# Minibinder variants against shikimate kinase

Target, shikimate kinase from Prochlorococcus: MEKSIIDKTNKIIKGRSIFLIGMMASGKSQTGPVLAKFLRYKYIDLDKLIEKIVKKTIIEMFHEDGEEKFRELETNCLKETIKIPSLVISTGGGVIAKPENWGILRQGIIIWIDTKQEIALERLQNDIDNRPLLQGKDLKELYSRIFQSRKNLYSQADLRVEVDNENVEEVAKKIIYQIHNKIIN

Starting binder: SNWEAAIIISLMYKNGMSREEKLRVLEPYLEQLEEKLEEAEDDDTEEEIENAEEQISLTRDTISRLRQ

Folding the sequences together gives this model.
Amino acid sequence: MEKSIIDKTNKIIKGRSIFLIGMMASGKSQTGPVLAKFLRYKYIDLDKLIEKIVKKTIIEMFHEDGEEKFRELETNCLKETIKIPSLVISTGGGVIAKPENWGILRQGIIIWIDTKQEIALERLQNDIDNRPLLQGKDLKELYSRIFQSRKNLYSQADLRVEVDNENVEEVAKKIIYQIHNKIIN
Amino acid sequence: SNWEAAIIISLMYKNGMSREEKLRVLEPYLEQLEEKLEEAEDDDTEEEIENAEEQISLTRDTISRLRQ
């Protein structure tokens, strides 16, 4: 990607945080670090940050401590991220469900990674051994139900980036072009 | 630039974690940071390497103070 496009995009962003939102398996955690590298930004995966603090997986935390405690820590982690400029944050799929989190997200640029359902389902199926709660379930029906409950919230993002078969680098470049062309015109 | 380390440390203090609980998080985290720095490839920028070194330094200093 041309350095001039990156420099112009950075001038538009002015050091604001970039929040990647979207469904599970949308590629946020793969795209985020690459996007940050292009922009010369730092990168944090919010779910991985939480897991490091509690020393257990998100799934284990839901089972052992409950969803409410996870959501409280998620909000507290978000609050810390906005104190630091030039940061790309990949978020969990449910971050948009808590209204308080929107007051934090709106302080940055909110990008919905809208990955085609078939692609996301393929990724989830290949990762089923690492997601025990999904085993023995109709993944397509479950995914569709969650997406329908969240679609209207994701649509409140500043940008919607549709992903089909693009690789991680192509998705990151697509994000940069959309910021450059849509945020400041 | 020690973004992740600073956030982890801040949250651990704000949540009232004990000295031992903080060490149990920070010691493996330091090992991960050190492994990532040792695995740095030629295409890592000088800025990325400096950021990793800063996170290591902050984490080590914090561990040292907790062990006192």

None of these binders has been made or tested; all structures and binding effects are computed predictions.

## The edge around target Lys52 and Lys55

Q: Is binding impaired by M17W?

A: Yes, predicted binding is impaired. The binder's loop residue Met17 only grazes target Ile53. With tryptophan there, the binder has no reliable placement, so contacts cannot explain the loss.

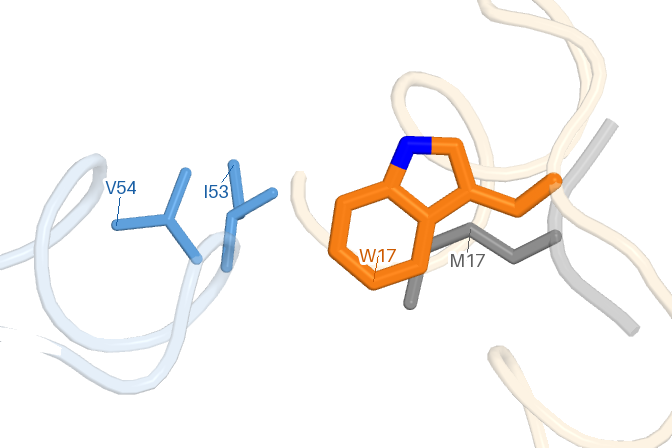
M17W near target Ile53 and Val54, with the old side chain gray, the new one orange and target residues blue. Throughout, dashed lines are the polar contacts of just the one model drawn; some don't hold up in repeat predictions, and the text doesn't count them.

Q: Tell me whether S10Y with R24Q affects binding.

A: It seems to: predicted binding weakens. Binder Ser10 in helix 1 and Arg24 in helix 2 lightly touch target Glu80 and Lys55, respectively. The new design's position is uncertain, and neither change can be singled out.

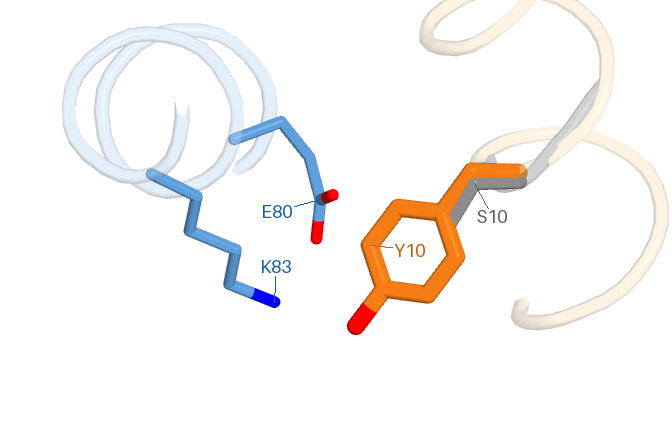
S10Y, laid onto the earlier design's pose, near target Glu80 and Lys83.

Q: Determine whether binding rises after Q32E.

A: Yes, it is predicted to rise. In binder helix 2, Gln32 only brushes target Lys52, whereas Glu32 forms a salt bridge with it. Adding a complementary charge at nearly the same size probably explains the gain. This becomes the running best.

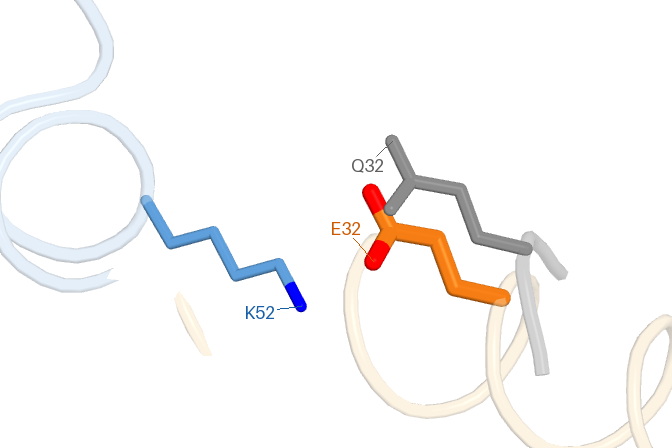
Q32E beside target Lys52.

Q: Suppose P28D is added. What happens to binding?

A: Predicted binding increases greatly. Pro28 in binder helix 2 hardly reaches target Lys55, but Asp28 makes a salt bridge to it. Removing proline may also steady the helix. Elsewhere, binder Ile8, Leu11 and Arg24 gain packing against target Ile53, Leu49 and Lys55, respectively. The change is kept.

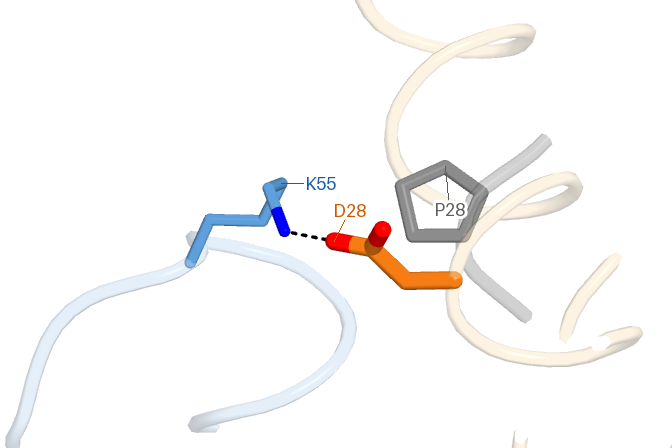
P28D beside target Lys55.

## The hydrophobic face of binder helix 1

Q: If we make L11F and R24D, do we lose affinity?

A: No, we gain predicted affinity. Binder Phe11 keeps leucine's contacts with target Ile53, Asn76, Cys77 and Glu80, though not Leu49. Binder Asp24 lies against target Lys55 as arginine does, but replaces a like charge with a salt bridge. Binder Trp3 also gains a hydrogen bond to the backbone of target Tyr43. Either change could be responsible, and both carry forward.

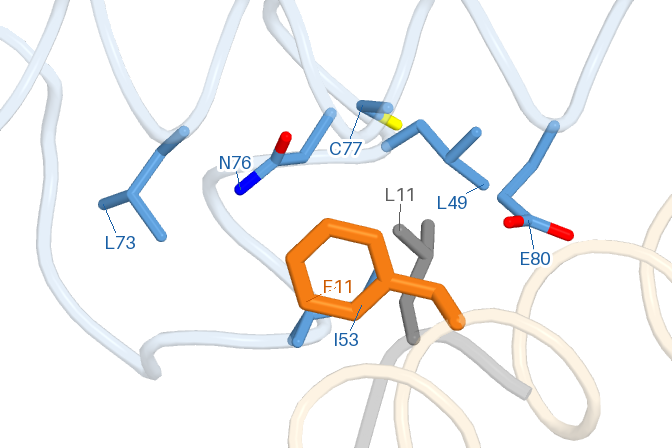
L11F among target Leu49, Ile53, Leu73, Asn76, Cys77 and Glu80.

Q: Say whether W3F raises binding.

A: It doesn't; it sharply lowers predicted binding. Like Trp3, binder Phe3 nestles against target Lys42, Ile44, Ile84 and Leu87, but it lacks the ring NH needed to bond with the backbone of target Tyr43. That loss and the smaller ring probably matter. Trp3 stays.

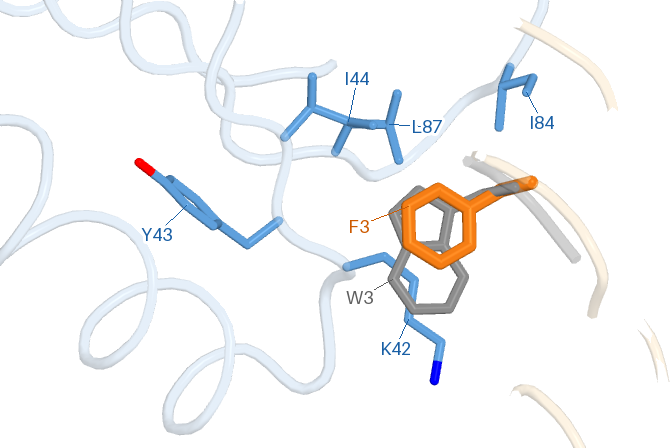
W3F among target Lys42, Tyr43, Ile44, Ile84 and Leu87.

Q: Is binding impaired by I8L with N51R?

A: Yes, modelled binding is badly impaired. Binder Leu8 still meets target Leu49 and Ile53, while Arg51 in helix 3 loses asparagine's faint contact with target Lys42. Binder Trp3 loses its hydrogen bond, and binder Glu4 its salt bridge to target Lys52. Altered branching at position 8 or charge repulsion at 51 could contribute. Neither change is kept.

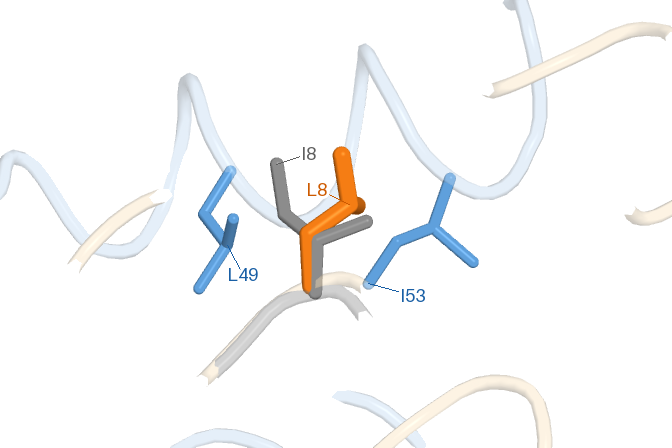
I8L beside target Leu49 and Ile53.

Q: Tell me whether I8A affects binding.

A: It seems to: computed binding weakens greatly, and no dependable pose emerges. Alanine is probably too short to cover target Leu49 and Ile53 as binder Ile8 does. The running best stands.

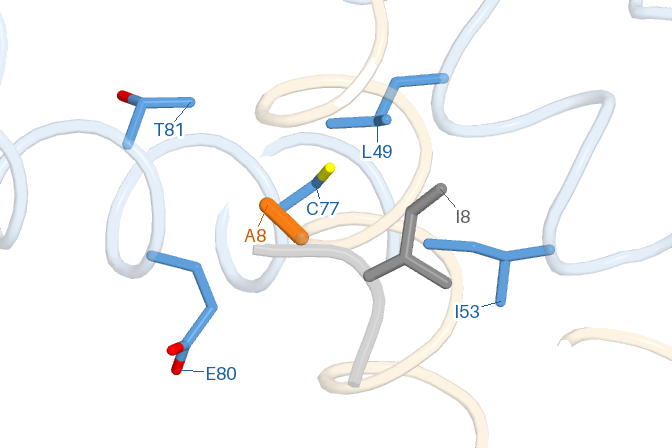
I8A, laid onto the earlier design's pose, near target Leu49, Ile53, Cys77, Glu80 and Thr81.

Q: Determine whether binding rises after W3L and D28Q.

A: No, it is predicted to fall steeply. Binder Leu3 keeps tryptophan's packing partners but cannot hydrogen bond to target Tyr43. Neutral Gln28 on the binder rests against target Lys55 without a salt bridge. Both losses plausibly contribute, and both changes are dropped.

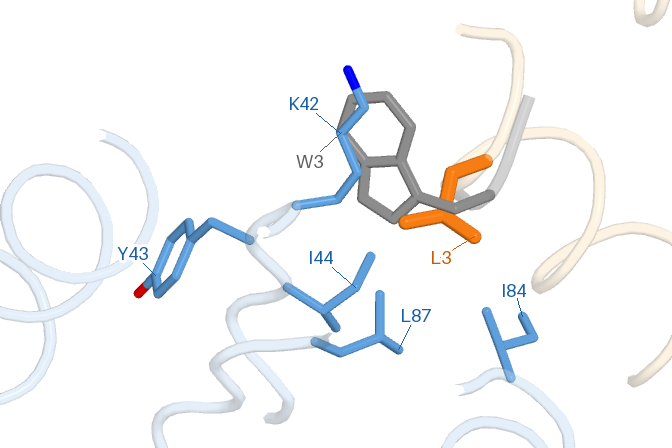
W3L among target Lys42, Tyr43, Ile44, Ile84 and Leu87.

## The polar rim and the patch it surrounds

Q: Suppose K36Y and N51E are introduced. What happens to binding?

A: Predicted binding decreases. Tyr36 in binder helix 2 removes a positive charge near target Lys52 but finds no stable contact, while binder Glu51 gains a salt bridge to target Lys42. However, binder Trp3 loses its hydrogen bond, and binder Glu4 and Ile7 leave target Ile44, which may outweigh the better charge pairing. Neither change is kept.

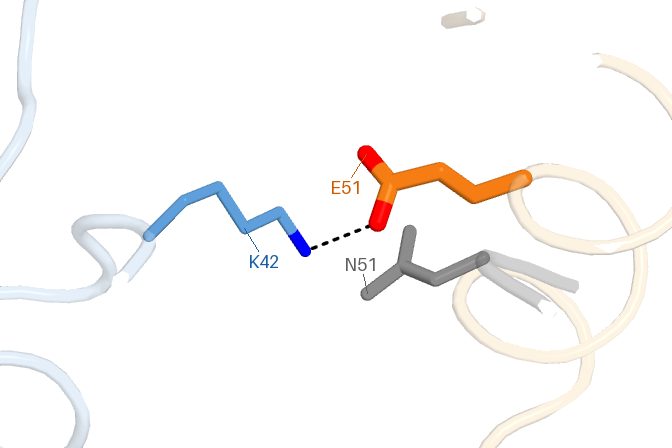
N51E beside target Lys42.

Q: If we make N15D and D28S, do we lose affinity?

A: Yes, expected affinity falls a long way. Asn15 in binder helix 1 hydrogen bonds to target Asn76, which Asp15 merely skims. Binder Ser28 touches target Lys55 but cannot replace aspartate's salt bridge. Either loss may be costly, and the running best is unchanged.

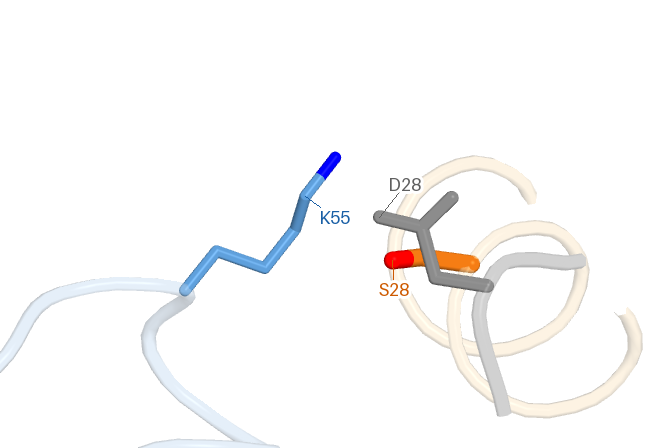
D28S beside target Lys55.

Q: Say whether E4A with E32R raises binding.

A: It doesn't; predicted binding is far lower. Binder Glu4 in helix 1 and Glu32 both form salt bridges with target Lys52. The new design cannot be placed confidently, but removing both acids and adding a positive charge there is a likely cause. Both glutamates stay.

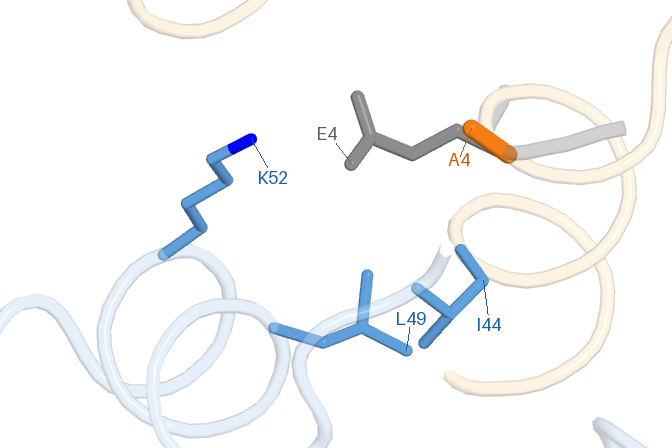
E4A, laid onto the earlier design's pose, near target Ile44, Leu49 and Lys52.

Q: Is binding impaired by S1L with N51T?

A: Yes, predicted binding is severely impaired. At the binder's N-terminus, Leu1 loses serine's glancing contact with target Lys42, while binder Thr51 gains a hydrogen bond to that lysine. These contacts do not explain so large a drop. Both changes are discarded.

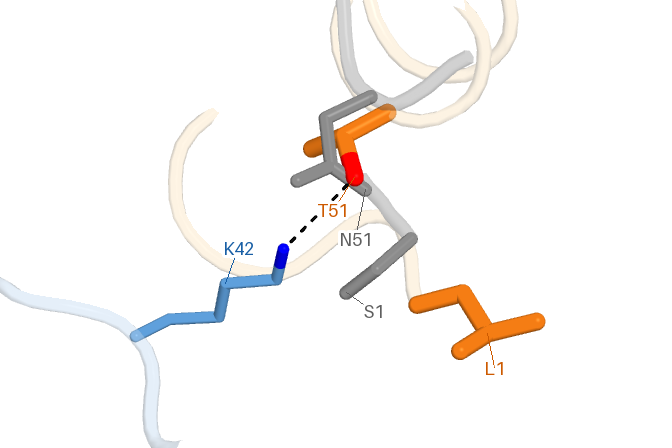
N51T and S1L near target Lys42.

Q: Tell me whether K14E with N51D affects binding.

A: It seems to: modelled binding improves. Lys14 in binder helix 1 forms a salt bridge with target Glu80 but sits near the like charge of target Lys83; Glu14 scarcely meets either. Binder Asp51 gains a salt bridge to target Lys42. Relieved repulsion, the new bridge or both may help. The pair joins the running best.

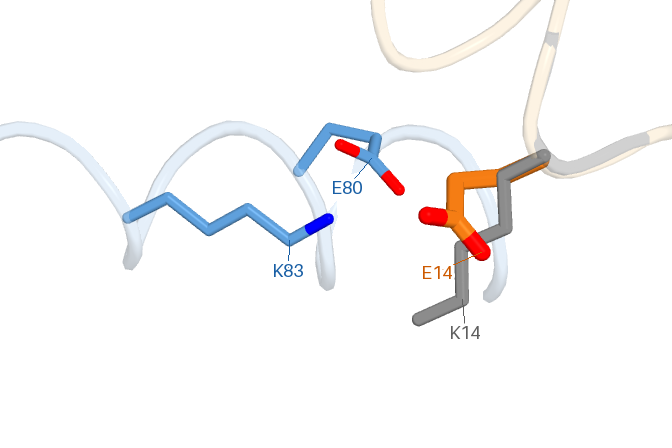
K14E near target Glu80 and Lys83.

Q: Determine whether binding rises after I8F.

A: No, computed binding falls sharply. Binder Phe8 retains contact with target Leu49 and Ile53 and also reaches Lys52, while binder Ser10 loses a hydrogen bond to target Lys83. The bulkier ring may disturb how helix 1 sits. Ile8 stays.

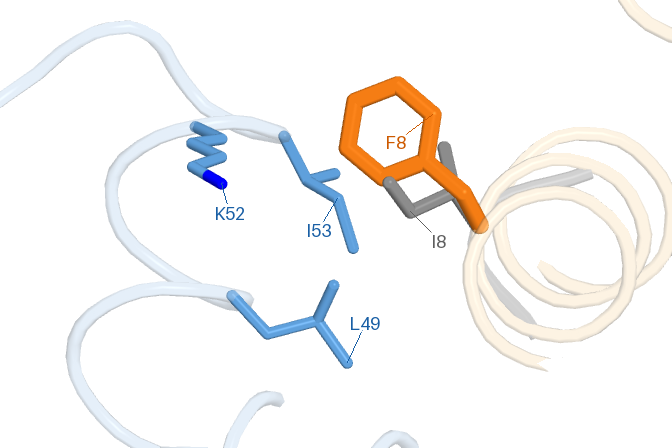
I8F beside target Leu49, Lys52 and Ile53.

## The whole interface

The best design carries L11F, K14E, R24D, P28D, Q32E and N51D. It is predicted to bind far better than the start, with a confidently modelled interface.

Its sequence: SNWEAAIIISFMYENGMSREEKLDVLEDYLEELEEKLEEAEDDDTEEEIEDAEEQISLTRDTISRLRQ

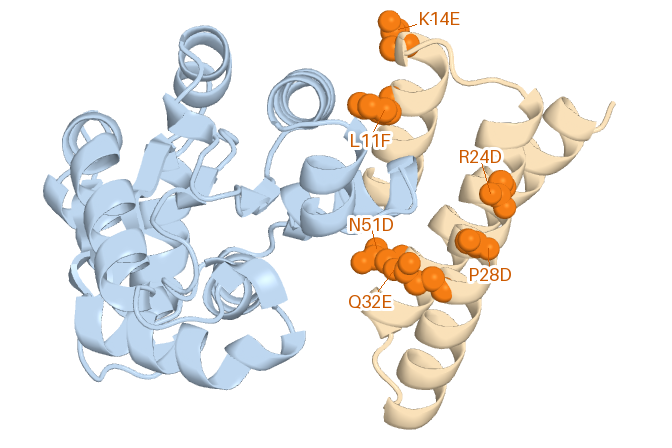
The final complex, with the target pale blue, the binder pale orange and side chains that differ from the start as orange spheres.

The predictions favor a closely fitted hydrophobic face on binder helix 1. Trp3 supplies both packing and a hydrogen bond to the backbone of target Tyr43, and Ile8 covers target Leu49 and Ile53. Binder Ile7 and Phe11 complete the face, though the first is never varied and the second arrives with another change.

Around that face, the predictions favor acids opposite the target's lysines: binder Asp24 and Asp28 at Lys55, Glu4 and Glu32 at Lys52, and Glu47 and Asp51 at Lys42. The evidence is clearest for Asp28 and Glu32, each introduced alone. They disfavor shrinking binder Trp3, replacing Ile8 with a smaller, larger or differently branched side chain, putting tryptophan at position 17, and removing the acids that face target Lys52 and Lys55.